A glutamate projects from a helix of small ribosomal subunit protein uS9, offering a charged group beside a patch of hydrophobic side chains. The binder considered against this site is a 112-residue nanobody. Every structure and every change in binding described here is predicted, and none has been measured.

The target sequence is: MERIHATGRRKKSIARLFISKGKSEININSKSFEEYFPTAVSQFKLLQPLNLTNNLDQYSININVVGGGVNGQVEAIRLALAKALCVLNEENRKILKPDGLLTRDSRNVERKKYGRKKARKKFQFSKR

The starting nanobody is: EVQLVESGGGLVQAGGSLRLSCVASGITIEDRRLAWYRQPPGNERDWVATISSRSTKYADSVKGRFTVSRDNAKNTLYLQMNSLEPEDTATYYCWDYRNMIWGQGTLVTVSS

Numbering runs sequentially along each chain and follows no antibody scheme. Initially, the glutamate, target Glu34, forms a salt bridge with binder Arg33 and hydrogen bonds with binder Thr50 and Tyr97, while the nanobody's framework lies against target Ala40, Gln43 and Phe44. Each design is made from, and judged against, the best so far, termed the baseline.

The predicted binding call for Lys57→Ile, in CDR2, is a gain. Lysine rests against target Ser32, whereas isoleucine lies along target Glu34 and Glu35, whose side-chain carbons may suit an aliphatic neighbour. The mutation enters the baseline.

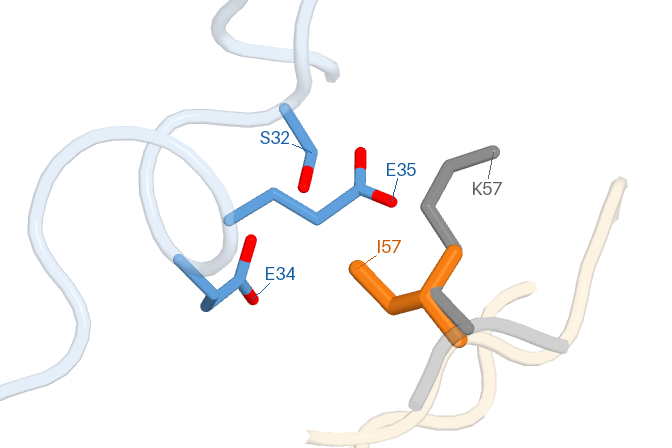
Lys57→Ile, with the old side chain in gray, the new one in orange, and target Ser32, Glu34 and Glu35 in blue. Only one of the repeated predictions is pictured each time, with dashes for its possible hydrogen bonds; the description keeps to bonds found in a majority of the models.

Together, Arg33→Asn in CDR1 and Tyr97→Leu in CDR3 make the nanobody bind far worse in the model. Asparagine gives up the salt bridge to target Glu34. Tyrosine in this baseline fits against target Phe33, Leu47, Leu56 and Asp57, but leucine only grazes the two leucines. Either loss could be responsible, and neither mutation is kept.

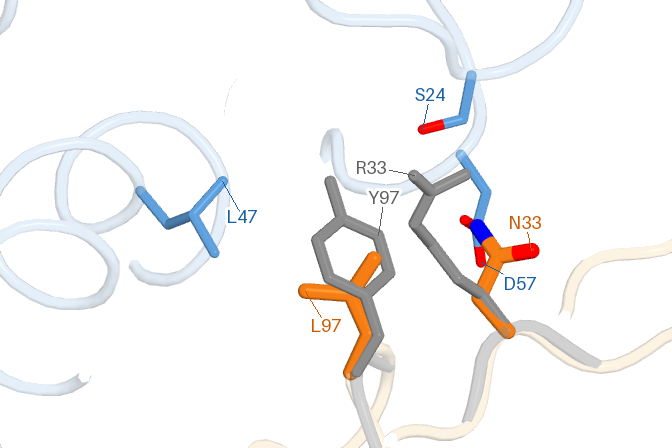
Arg33→Asn and Tyr97→Leu near target Ser24, Leu47 and Asp57, with the old binder laid onto the new pose.

The computed effect of Ser53→Asn on binding is neutral. Neither side chain at this CDR2 position holds a contact with the target. Binder Tyr37 loses its packing against target Phe44 at no evident cost, and the baseline stands.

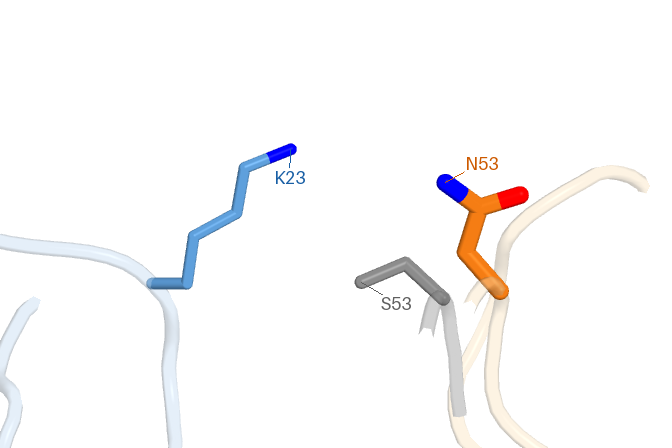
Ser53→Asn, shown with target Lys23.

What Met100→Phe does to predicted binding is improve it. This CDR3 methionine touches target Phe44, Asn51 and Leu56; phenylalanine keeps these and reaches Leu47, while binder Tyr97 gains a hydrogen bond to the backbone of target Leu56. A rigid ring plausibly fills this largely hydrophobic patch better than a flexible chain. Phe100 is carried forward.

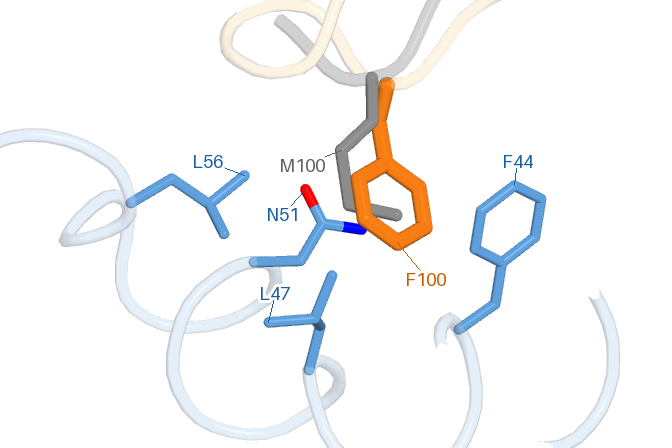
Met100→Phe among target Phe44, Leu47, Asn51 and Leu56.

The Arg33→Tyr variant is expected to bind far worse. Tyrosine cannot reproduce arginine's salt bridge to target Glu34, which suggests that this baseline depends on the charge pair. The variant cannot be placed reliably on the target, so its contacts are unknown, and arginine stays.

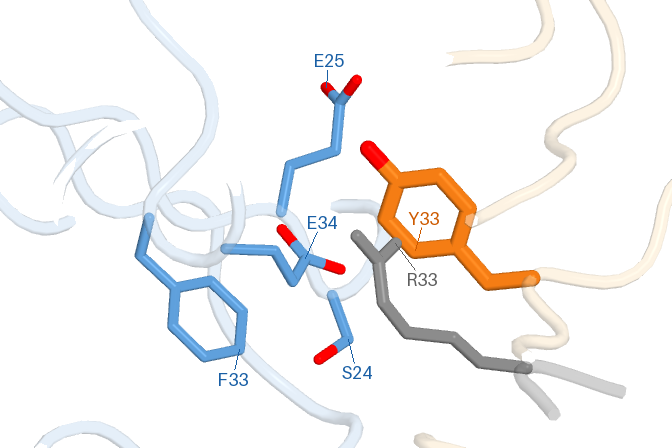
Arg33→Tyr with target Ser24, Glu25, Phe33 and Glu34.

For Tyr97→Ala, the prediction is a large loss. Tyrosine covers target Phe33, Leu47 and Leu56 and bonds to the Leu56 backbone, whereas alanine merely brushes Leu56. Binder Trp47 and Thr50 also lose packing against target Pro38 and Glu34, respectively, so removing the ring seems to loosen the wider interface. Tyrosine is retained.

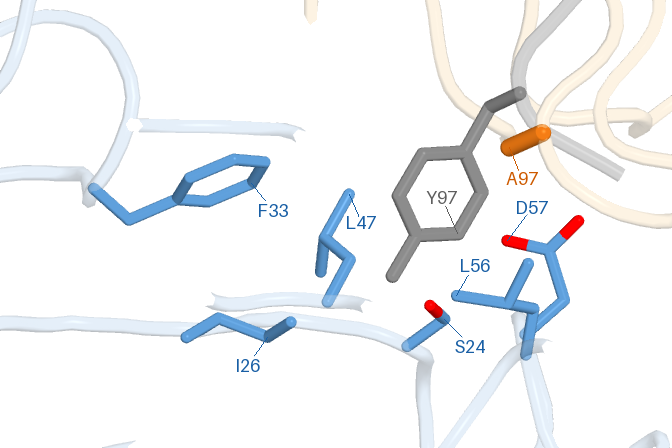
Tyr97→Ala with target Phe33, Leu47, Leu56 and their neighbours.

With Ile57→Leu, the modelled nanobody binds no differently. Isoleucine lies against target Glu34, while leucine only skims Ser32, Glu34 and Glu35. Aliphatic character may therefore matter more here than a close fit. The baseline keeps isoleucine.

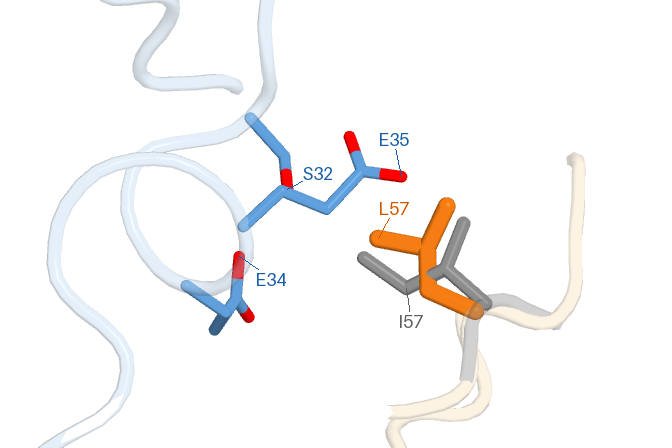
Ile57→Leu beside target Ser32, Glu34 and Glu35.

The effect of Thr50→His, in CDR2, is a reduction in predicted binding. Both residues touch and hydrogen-bond to target Glu34, so the direct contacts do not explain it. Elsewhere, binder Trp47 loses packing against target Pro38, and binder Arg33 gains a bond to the backbone of target Ser24. Histidine is not adopted.

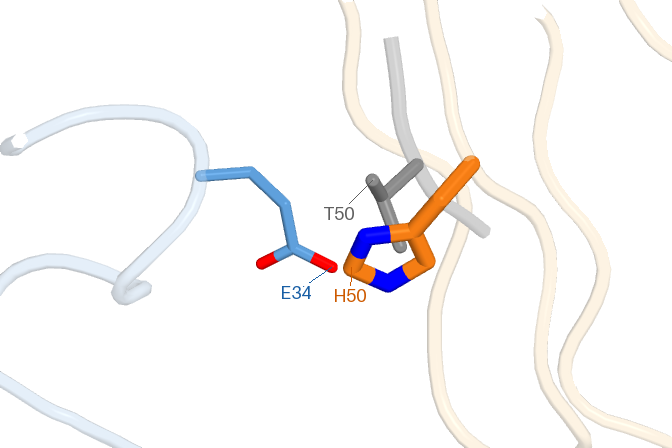
Thr50→His beside target Glu34.

What Thr50→Arg and Tyr97→Arg jointly do to computed binding is improve it. The pose shifts, and Arg50 forms a salt bridge with target Glu34 where threonine offered a hydrogen bond. Binder Arg33 leaves that glutamate for the backbone of target Lys23 and Ser24. Arg97 trades tyrosine's contacts for a hydrogen bond to the same Ser24 backbone, and binder Phe100 loses target Leu47. The new charge pair is a plausible cause, although this design cannot separate the mutations. Both enter the baseline.

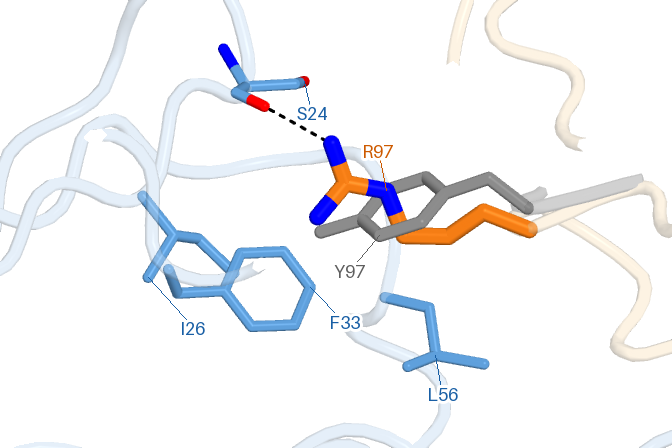
Tyr97→Arg near target Ser24, Ile26, Phe33 and Leu56, with the old binder laid onto the new pose.

The Arg33→Thr variant is predicted to bind about as well as this new baseline. Threonine forfeits the backbone bonds to target Lys23 and Ser24 and scarcely reaches Asp57, while binder Arg97 gains a salt bridge to target Glu34. Arg33 is retained, but seems dispensable once other arginines serve the glutamate.

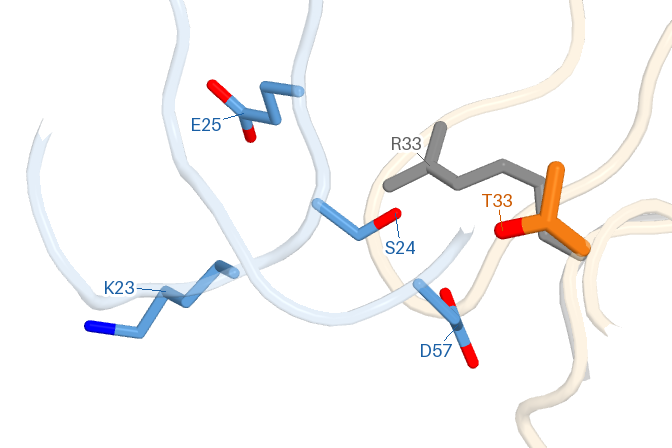
Arg33→Thr with target Lys23, Ser24, Glu25 and Asp57.

The computed call for Arg32→Gln with Arg33→Thr is no change. CDR1 position 32 has no stable contact before or after, and Thr33 keeps none of arginine's. Binder Arg97 again pairs with target Glu34, and binder Arg54 moves from the like-charged target Lys23 to pack against Glu25, perhaps compensating. Neither mutation is kept.

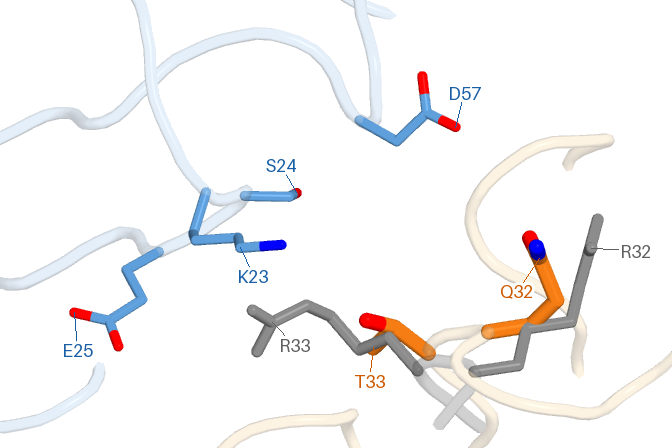
Arg32→Gln and Arg33→Thr with target Lys23, Ser24, Glu25 and Asp57.

Glu30→Ser leaves the nanobody binding no differently in the model. Neither residue at this CDR1 position engages the target steadily, so removing the charge appears immaterial. The baseline is unchanged.

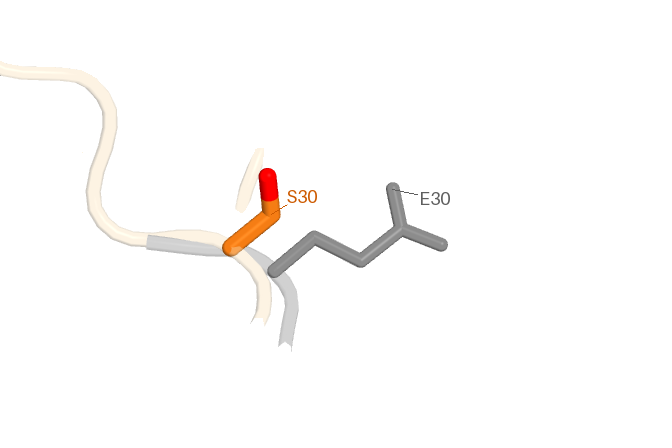
Glu30→Ser, with no target residue close enough to draw.

The predicted effect of Asp31→Asn, also in CDR1, is neutral. Acid and amide alike lack a lasting partner, and binder Trp47 loses its contact with target Gln43 without apparent penalty. Aspartate remains.

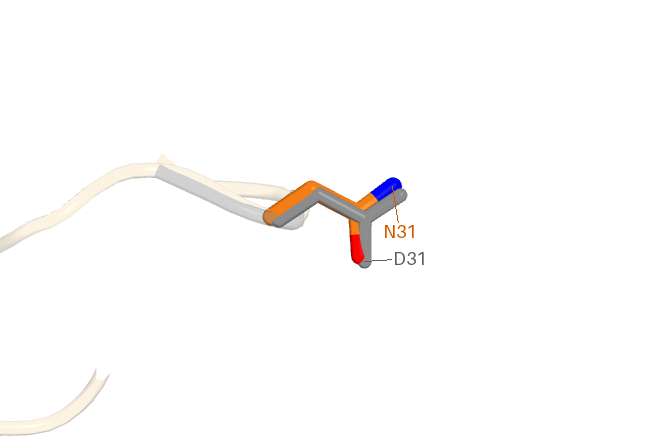
Asp31→Asn, with no target residue in drawing range.

Thr28→Asp in CDR1 and Ser53→Asp in CDR2 together do essentially nothing to expected binding. Neither position holds the target before or after, so the added charges seem to find no partner. Binder Trp47 again loses target Gln43, and the pair is set aside.

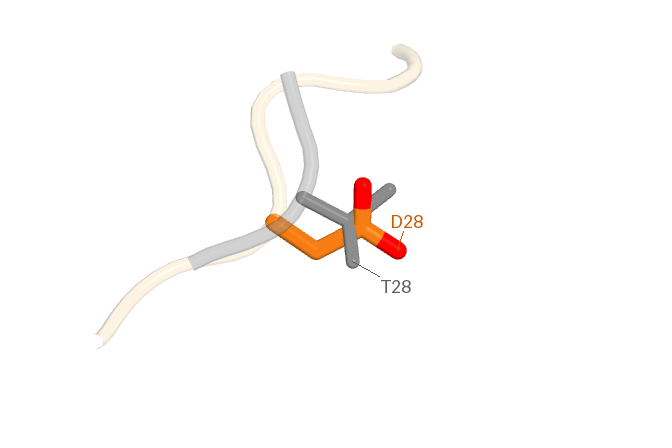
Thr28→Asp, with no target residue near enough to show.

The variant combining Arg97→Leu and Phe100→His is predicted to bind about equally. Leucine exchanges the bond to target Ser24 for packing against Asp57, while binder Arg33 returns to target Glu34. Histidine preserves phenylalanine's contacts with target Phe44, Asn51 and Leu56, suggesting that a more polar ring can serve, at least in this combination. The baseline stands.

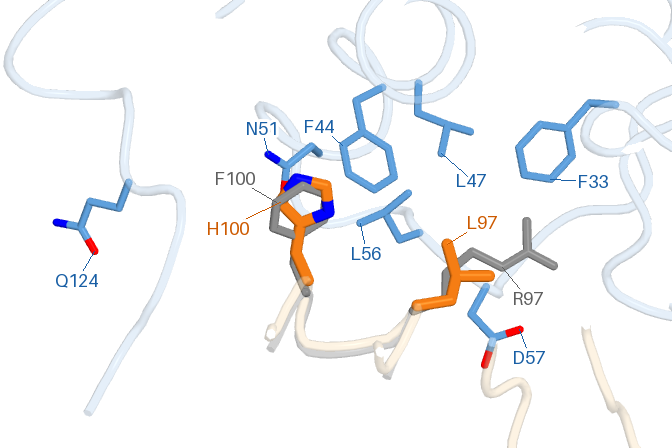
Arg97→Leu and Phe100→His with target residues including Phe44, Asn51, Leu56 and Asp57.

For Arg50→Ala, the computed call is a large loss. Alanine forms no salt bridge and hardly reaches target Glu34. Binder Arg33 abandons the backbone of target Lys23 and Ser24 to pair with the glutamate, yet does not make up the deficit. This single mutation shows the baseline's reliance on Arg50, probably for both charge and packing, and arginine stays.

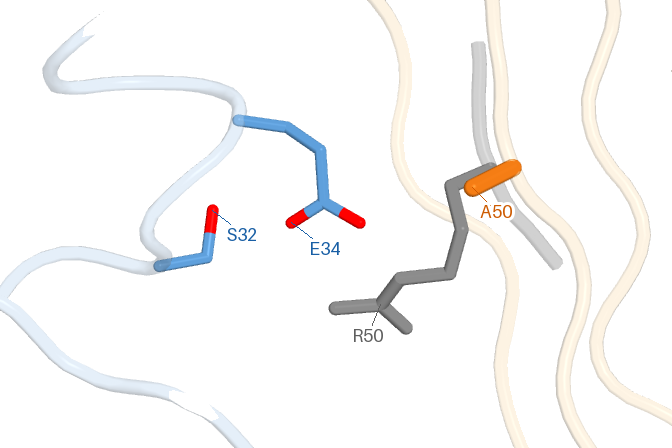
Arg50→Ala beside target Ser32 and Glu34.

With Ile101→Phe, the nanobody is expected to bind no differently. Neither side chain at this CDR3 position settles on the target, although neighbouring Phe100 regains target Leu47. Isoleucine is kept.

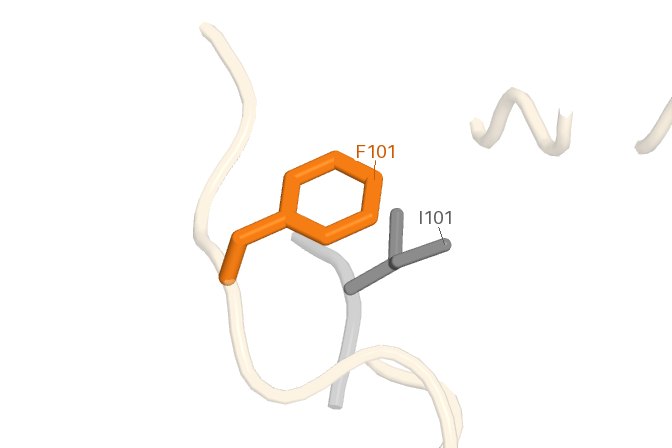
Ile101→Phe, with the old binder laid onto the new pose and no target residue close enough to draw.

The modelled effect of Phe100→Tyr on binding is neutral. Tyrosine retains target Phe44, Asn51 and Leu56 and adds Leu47, which implies that the shared ring matters more than the hydroxyl or the extra contact. Phenylalanine remains.

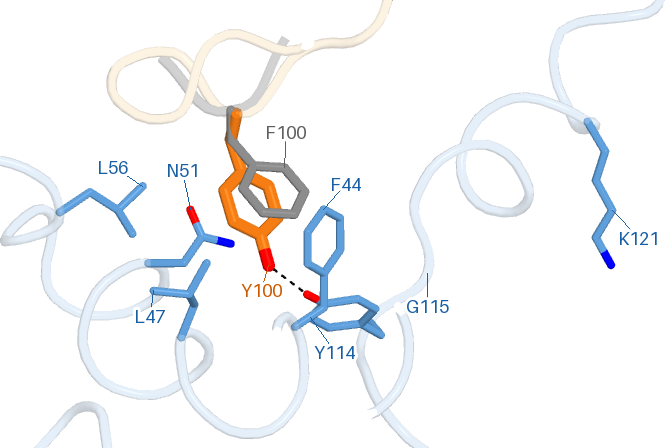
Phe100→Tyr with target residues including Phe44, Leu47, Asn51 and Leu56.

Arg98→Lys, in CDR3, does essentially nothing to predicted binding. Lysine still rests against target Asp57 but lacks arginine's salt bridge, so a nearby positive charge may suffice, or the bridge may contribute little. The mutation is not adopted.

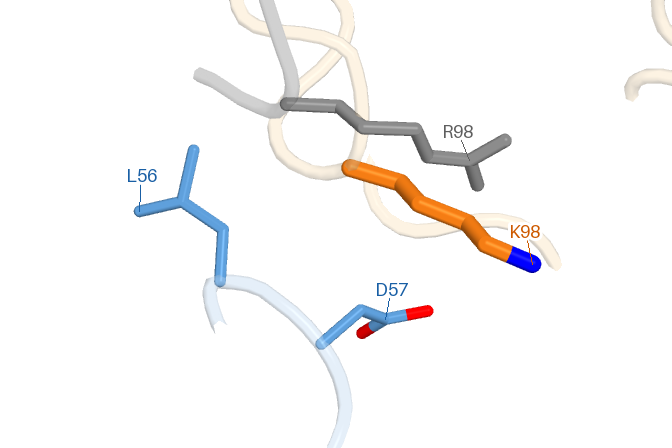
Arg98→Lys beside target Leu56 and Asp57.

The best design overall carries Lys57→Ile, Met100→Phe, Thr50→Arg and Tyr97→Arg. It is predicted to bind far better than the starting nanobody, and its interface is modelled with confidence.

Its sequence is: EVQLVESGGGLVQAGGSLRLSCVASGITIEDRRLAWYRQPPGNERDWVARISSRSTIYADSVKGRFTVSRDNAKNTLYLQMNSLEPEDTATYYCWDRRNFIWGQGTLVTVSS

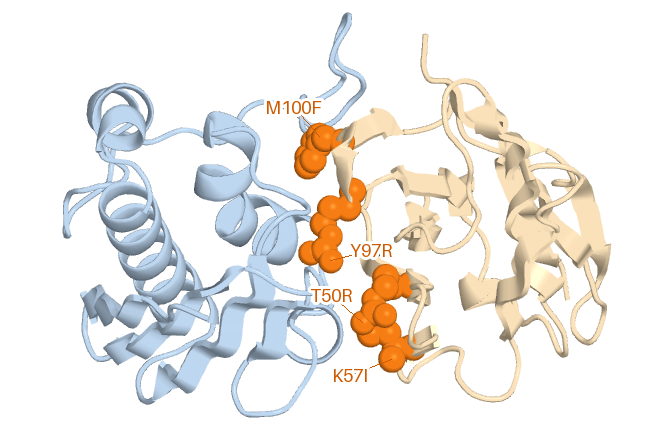
The final complex, with the target in pale blue, the binder in pale orange, and side chains that differ from the start as orange spheres.

The predictions favour, above all, an arginine paired with target Glu34, supplied by binder position 33 in the original pose and position 50 in the shifted one. They also favour an aliphatic residue at binder position 57 and an aromatic ring at 100, the latter against target Phe44, Asn51 and Leu56. Binder Tyr37, Arg45, Trp47, Trp95 and Trp102 hold the target stretch from Pro38 to Phe44, although no mutation tests them.

The substitutions to avoid are alanine or histidine at binder position 50 and, while threonine occupies it, tyrosine at 33, alanine at 97, or Asn33 combined with Leu97. With Arg50 present, positions 33 and 97 appear more forgiving. The changes tried at binder positions 28, 30 to 32, 53 and 101, which lack stable contact with the target, bring no predicted benefit.